# Engineering a Nanobody Against a MarR Family Regulator

The target was a DNA-binding transcriptional regulator of the MarR family from Actinomycetes. The site lay mainly across helices and loops in the middle of its chain, extending to the C-terminal helix.

Target sequence: MPIEEWPTMTTEPTPRADTAPDDRAAPAPEDLLEPLALVVRGHHDDLTAVAARHGLSTSQARALIALTEPMPMSALAAHLVCDASNATGLIGRMEARGLVVRTPAPGDRRSKVASRTPEGTALAHTIRAEMRAVHGALEALTPEERTALLPLLERLGQLLYA

Starting nanobody sequence: QVQLVEYGGGSVQAGGYLRLSCVASGSIFYRYVMGWYRQAPGKERELVASINPGGGKYYADSVKGRFTISRDNAKNTVYLQMNSLKPEDTAVYYCAAMSMTWYGSTYWGQGTQVTVSS

A model of the two together, with the target as the first chain:
Amino acid sequence: MPIEEWPTMTTEPTPRADTAPDDRAAPAPEDLLEPLALVVRGHHDDLTAVAARHGLSTSQARALIALTEPMPMSALAAHLVCDASNATGLIGRMEARGLVVRTPAPGDRRSKVASRTPEGTALAHTIRAEMRAVHGALEALTPEERTALLPLLERLGQLLYA
Amino acid sequence: QVQLVEYGGGSVQAGGYLRLSCVASGSIFYRYVMGWYRQAPGKERELVASINPGGGKYYADSVKGRFTISRDNAKNTVYLQMNSLKPEDTAVYYCAAMSMTWYGSTYWGQGTQVTVSS
């Protein structure tokens, strides 16, 4: 599992001198980085714990969830880029456990298509059901907060991958 | 959440060409693996071509050298250029967006008919 690879961060912004929020000044981009990192870390920690209960690495659990449809090994490996050096090995271990199968693509024995078995599908559903940390936090927000948050998350995603 | 609309199907003689396009709605299109699947009458749906967010491509052996997949992330569009068409290519072609994020799903278009006559 990769260690959080944050570059050497500048020191955290100095807290404002008073205790009251000051909404006259917008947060700097730097003010948003730590809250964002904590949410990402929370999801990652939840996944790691749930996957471990089922004898899977984090990457194996991600691969299992991703295989909602049969897909080429190359597409799956691209999805797991941070773990790509071992994509063949992790799928092989899941295959040995009966969670996935690899079949030659029709007409192309060099290309393999990965798919979940019924056992793999059941486990993927169980893992998703057991992952409650970020979901529970979102449920605790008000409907108004979720309404405001959704378009902001969508826009940030677009900006990241524009 | 993600809607997909296919364009470009139709009828053509063997040896001809068609270009399919699939326009996606959604703010994270370029994080999806985009694919074209096809289903001929009486057959199971099969993956024809896919393209990763980073541009890596896959083709079924039956279409290699004849079909080309590409994506234009600025237009949220994926294309399938189909050259040297054969009657065996006759099928309903479906665009798919395969979210590999934790909470994502696979989204399907409604399909577009491609008919290749001898």

Every structure was computed, and every binding outcome was inferred from those structures rather than measured. Each step modified the incumbent, the best design up to that point. Numbering is sequential along each chain, with no antibody scheme, and residues belong to the nanobody unless assigned to the target.

## The CDR3 and CDR1 loops

The Met100Arg/Tyr103Pro variant was set against the starting design, and its predicted binding was inferior. In CDR3, Met100 had rested against target His79 and Tyr103 against target His43. The variant could not be placed reliably on the target. Either a charge in place of methionine or proline's constraint on the backbone might have been responsible.

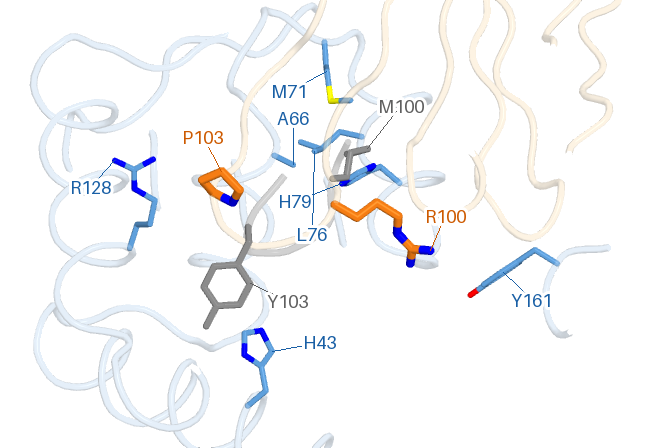
Met100Arg and Tyr103Pro near target His43 and His79, with old side chains gray, new ones orange and target residues blue. Only one of the repeated predictions is pictured each time, with dashes for its possible hydrogen bonds; a bond that most other predictions lack is treated as absent in the text.

The predicted effect of Ile28Phe with Ser105Asp was an improvement, and this variant became the incumbent. Neither original residue had held a steady contact. In a shifted pose, Phe28 in CDR1 lay against target Leu150 and Glu154, while Asp105 in CDR3 formed a salt bridge with target Arg128. Val33 and Ser50 also engaged target His79. Charge pairing, added packing or the shift itself could have supplied the gain.

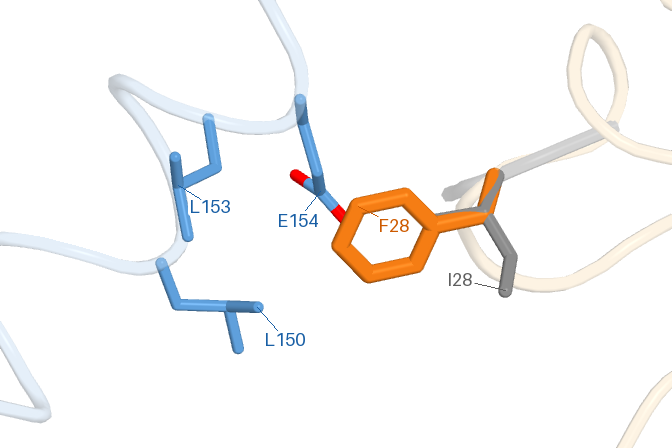
Ile28Phe near target Leu150, Leu153 and Glu154, with the old binder superimposed on the new pose.

With Phe28Met and Trp102Arg, predicted affinity decreased sharply. Phe28 had met the target's C-terminal helix, and Trp102 in CDR3 had nestled against target His43 and Met131. No dependable pose emerged for the variant. Exchanging an aromatic ring for a positive charge near target Arg128 was a plausible cause, although the replacements were not separated.

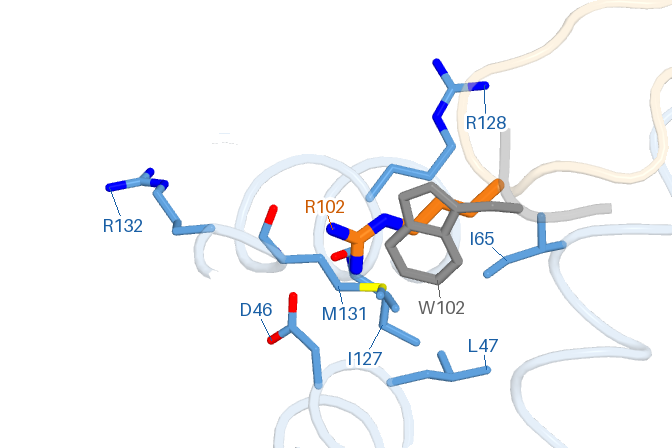
Trp102Arg near target Ile65, Arg128 and Met131, with the variant superimposed on the earlier pose.

Phe28Asn with Thr106Asn retained about the same predicted affinity, so the incumbent stayed. Asn28 gave up the phenylalanine's packing, while Asn106 in CDR3 preserved a hydrogen bond to target Thr68 but no longer leaned on target Glu69. The pose moved, and new hydrogen bonds from Tyr30 and the Trp102 backbone may have offset the losses.

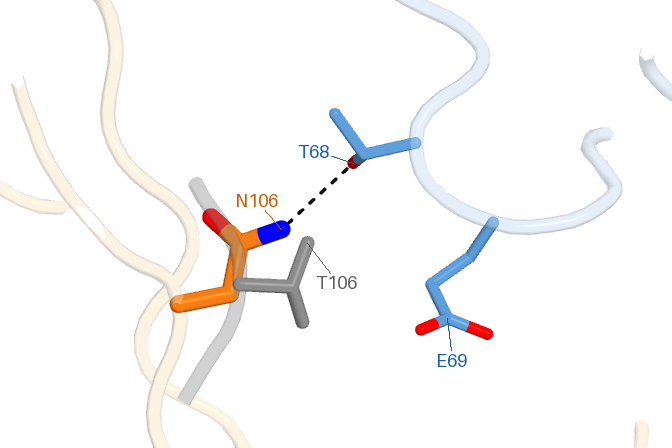
Thr106Asn beside target Thr68 and Glu69.

## The CDR2 face and its neighbors

Compared with the incumbent, the Tyr58Leu variant was far inferior in modelled binding. Tyr58 in CDR2 had covered target Pro72, Ser74 and Ala75, and without it the nanobody's placement became uncertain. This single replacement suggested that a branched aliphatic group could not stand in for the broad tyrosine ring over these small residues.

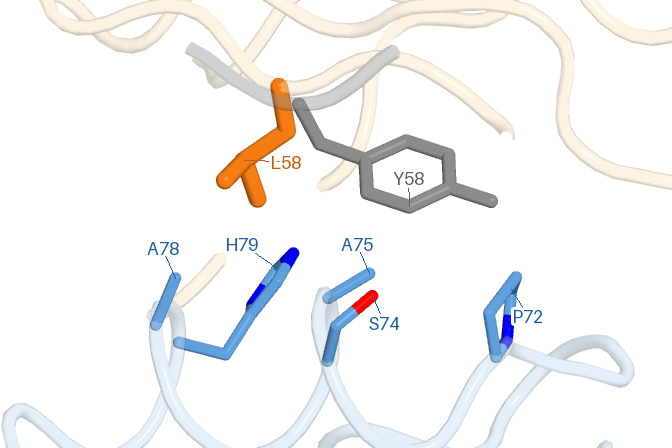
Tyr58Leu beside target Pro72, Ser74 and Ala75.

The computed effect of Ser27Arg with Gly54Pro was roughly neutral, and neither was kept. In CDR1, Ser27's hydrogen bond to target Glu154 gave way to arginine packing against that residue and target Leu150. In CDR2, Pro54 pressed on target Tyr161, which glycine had only grazed. The extra packing may simply have balanced the lost bond.

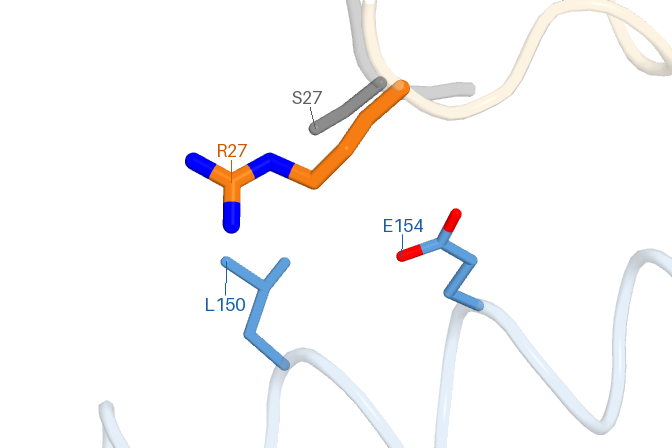
Ser27Arg beside target Leu150 and Glu154.

The Phe28Val variant's predicted affinity was approximately maintained, leaving the incumbent in place. Valine lost target Leu150 and scarcely reached target Glu154, whose backbone gained a hydrogen bond from Tyr30. Together with the asparagine result, this implied that position 28 did not require an aromatic ring.

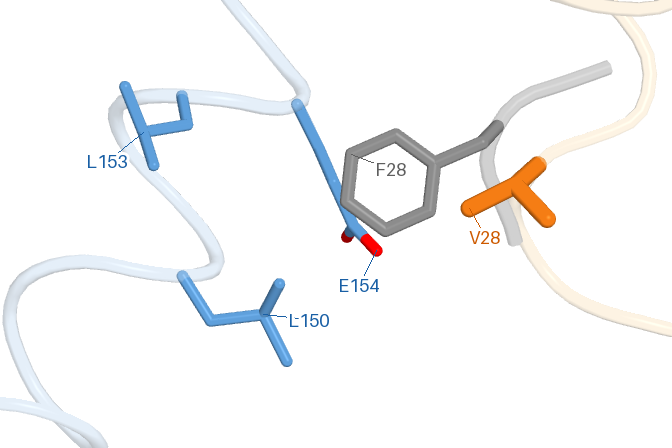
Phe28Val beside target Leu150, Leu153 and Glu154.

Tyr58Val with Trp102Gly diminished the expected affinity. Val58 kept only target Ala75 of the tyrosine's partners, and Gly102 had no side chain to offer target His43 and Met131. The pose shifted and gained a salt bridge from Arg31 to target Glu154, but new polar contacts apparently could not make up for the missing rings.

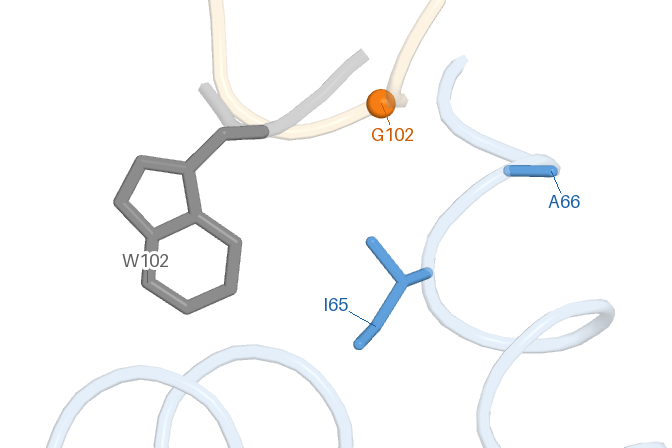
Trp102Gly near target Ile65 and Ala66, with the old binder superimposed on the new pose.

## Glycine positions in CDR2 and CDR3

Set against the incumbent, the Gly55Arg/Gly56Asn variant showed superior predicted binding and took its place. Gly55 in CDR2 had made no steady contact, whereas Arg55 donated hydrogen bonds to the backbone of target Tyr161 and Ala162. Position 56 remained a glancing contact. Arginine suits the exposed carbonyls at a helix end, making it the likelier contributor, though it was not tested alone.

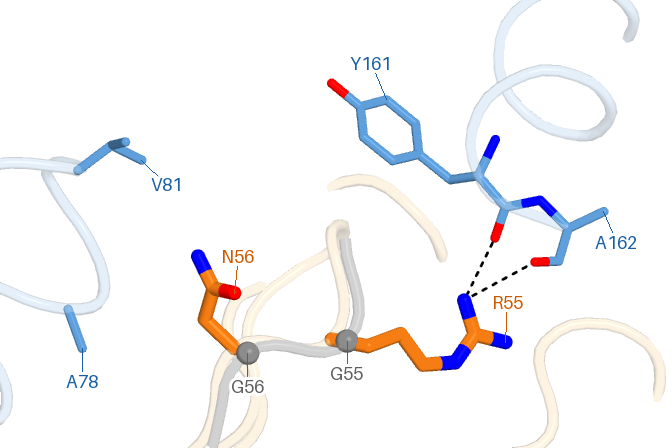
Gly55Arg and Gly56Asn near target Ala78, Val81, Tyr161 and Ala162.

The modelled effect of Tyr103Gly with Gly104Asp was an improvement, and both were carried forward. Tyr103's packing and backbone hydrogen bond with target Arg128 dwindled to a light touch. Position 104, previously in marginal contact, now formed a salt bridge with target Arg116 and a hydrogen bond to target His125. A carboxylate complemented this basic patch, and the adjacent glycine may have helped CDR3 present it.

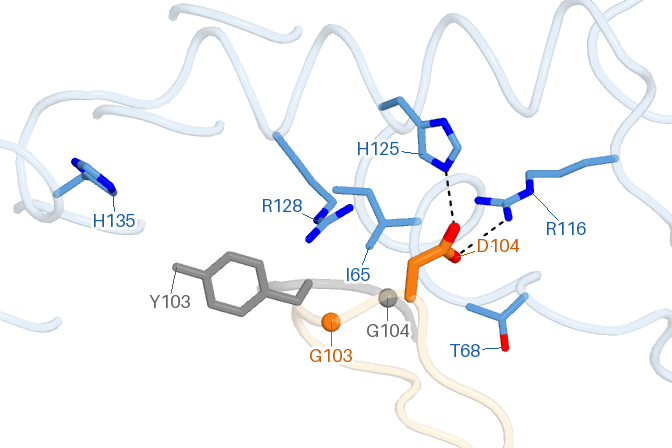
Tyr103Gly and Gly104Asp near target Arg116, His125 and Arg128.

## The surfaces around target His79 and His43

With Gly54Leu and Met100Tyr, predicted affinity decreased. Gly54 had only brushed target Tyr161, while Met100 had fitted among target Ala66, Met71 and His79. Both new side chains settled against target Tyr161, and Val33, Ser50 and Asn52 lost their interactions with target His79. A rigid ring may have fitted poorly where flexible methionine had sat.

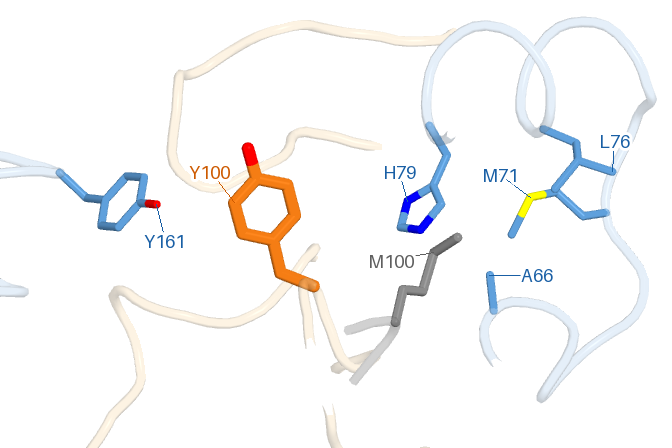
Met100Tyr with target Ala66, Met71, His79 and Tyr161.

Val33His left computed affinity below the incumbent's. Valine in CDR1 had packed against target His79, but histidine hardly touched it, and the Ser50 hydrogen bond and Asn52 packing there also disappeared. The larger, polar ring seemed to disturb the whole cluster.

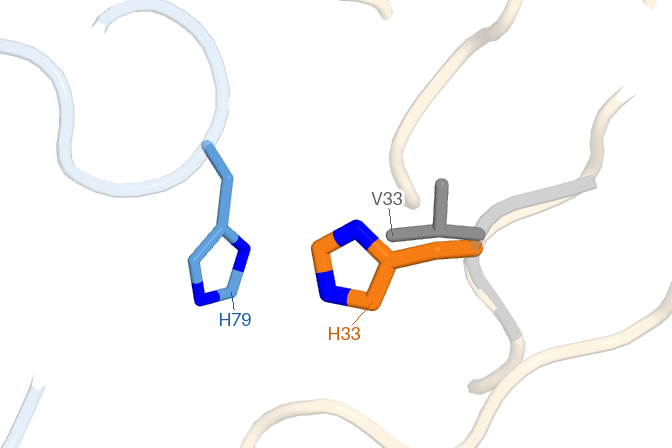
Val33His beside target His79.

The Trp102Asp variant was judged inferior to the incumbent in predicted binding. Tryptophan had lain against target His43, Arg128 and Met131, with a backbone hydrogen bond to the arginine. Aspartate made only faint contact with the first two. Although its charge complemented the arginine, this position appeared to need a large packing surface.

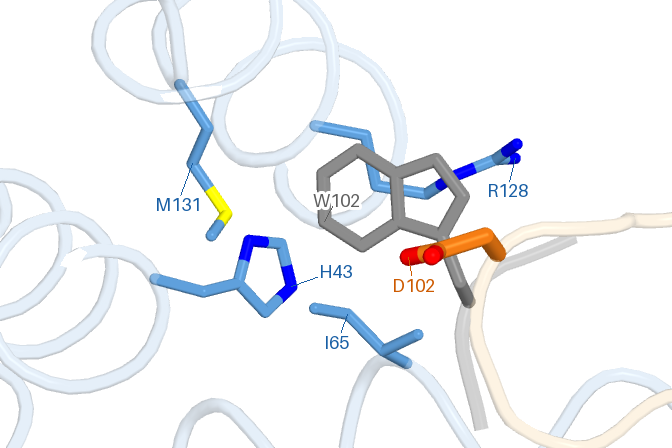
Trp102Asp among target His43, Ile65, Arg128 and Met131.

The effect of Val33Asn was a reduction in modelled binding. Asparagine only skimmed target Met71 and His79, and Ser50 and Asn52 again lost their hold on that histidine. Two different polar residues had now fared similarly, suggesting a preference for valine's compact, nonpolar shape.

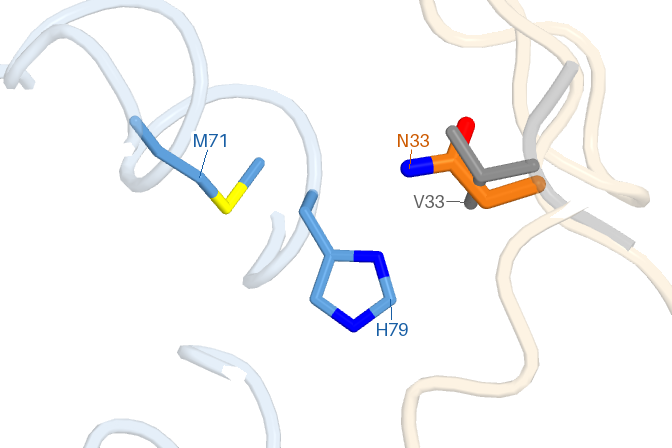
Val33Asn beside target Met71 and His79.

## Along the target loop from Thr68 to Pro72

The Tyr58Val/Ser99Gly variant's predicted affinity fell. Val58 still met target Ser74 and Ala75 but missed target Pro72, and the cluster around target His79 loosened. Position 99 in CDR3 only grazed target Thr68 before and after. Loss of the ring fitted the earlier results at position 58, although added flexibility from glycine could also have mattered.

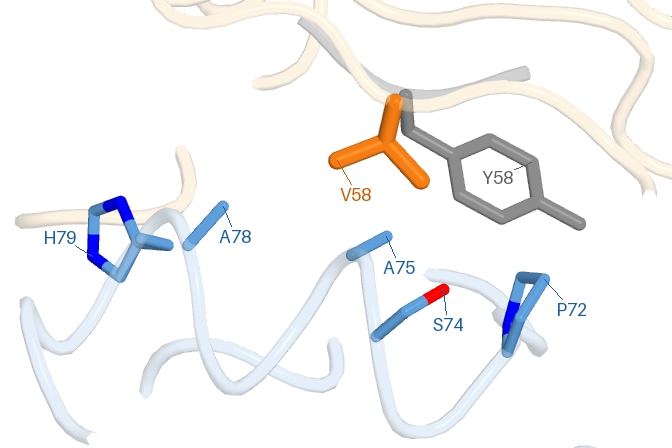
Tyr58Val near target Pro72, Ser74, Ala75 and His79.

Ser50Lys with Met98Gln diminished the expected affinity. In CDR2, the long lysine lost serine's hydrogen bond and close fit to target His79. In CDR3, Gln98 traded methionine's packing on target Glu69 for hydrogen bonds to target Thr68 and the backbone of target Ala66. These apparently did not repay the losses, which included Asn52's contact with target His79.

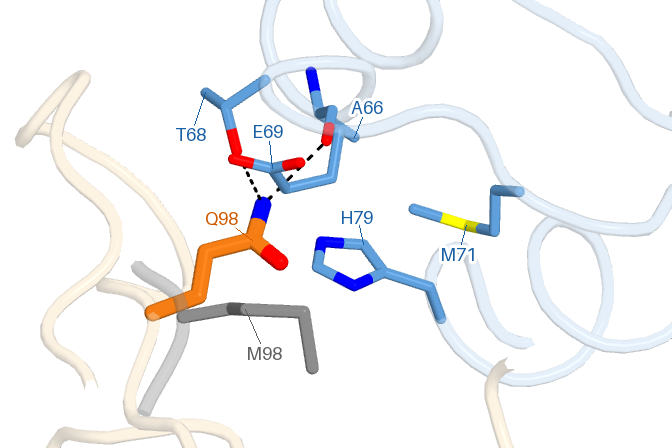
Met98Gln near target Ala66, Thr68 and Glu69.

The Met98Ile variant was compared with the incumbent, and its predicted binding was superior, so it was adopted. Where methionine had rested on target Glu69, isoleucine also reached target Thr68 and Met71. Asp104 gained a hydrogen bond to target Thr68 and a salt bridge with target Arg128. The branched side chain probably fitted the target loop more closely and helped to seat CDR3.

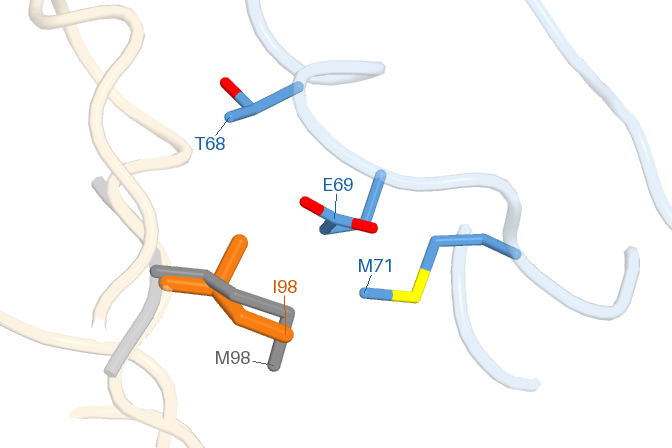
Met98Ile beside target Thr68, Glu69 and Met71.

## The complete interface

The best design carried Ile28Phe, Gly55Arg, Gly56Asn, Met98Ile, Tyr103Gly, Gly104Asp and Ser105Asp. Its predicted binding was far better than that of the starting design, and its interface was modelled with confidence.

Final sequence: QVQLVEYGGGSVQAGGYLRLSCVASGSFFYRYVMGWYRQAPGKERELVASINPGRNKYYADSVKGRFTISRDNAKNTVYLQMNSLKPEDTAVYYCAAISMTWGDDTYWGQGTQVTVSS

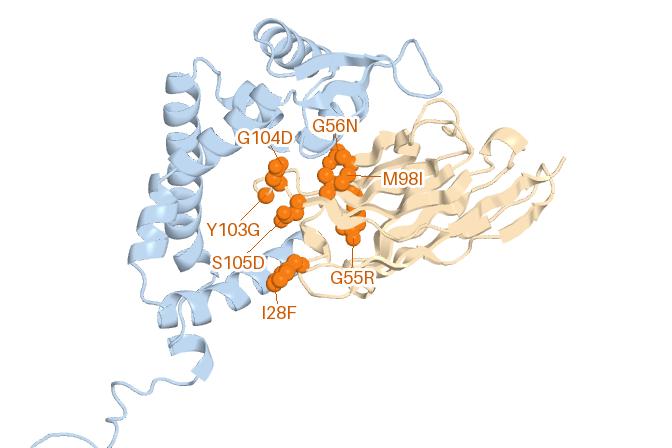
The final complex, with the target pale blue, the nanobody pale orange and side chains that differ from the start as orange spheres.

The predictions favored large aromatic residues at two positions: Tyr58 over target Pro72, Ser74 and Ala75, and Trp102 against target His43, Arg128 and Met131. Around target His79 they favored compact, nonpolar Val33 and, on the evidence of paired replacements, a small hydrogen-bonding Ser50 and flexible Met100. Branched, hydrophobic Ile98 suited the adjoining target loop.

Charge was favored where it found partners, with Asp104 facing target Arg116 and Arg128, and Arg55 at the target's C-terminus, although each arrived with a second replacement. Position 28 tolerated varied side chains. The changes to avoid, according to the predictions, were removing either aromatic anchor and introducing larger or more polar side chains around target His79.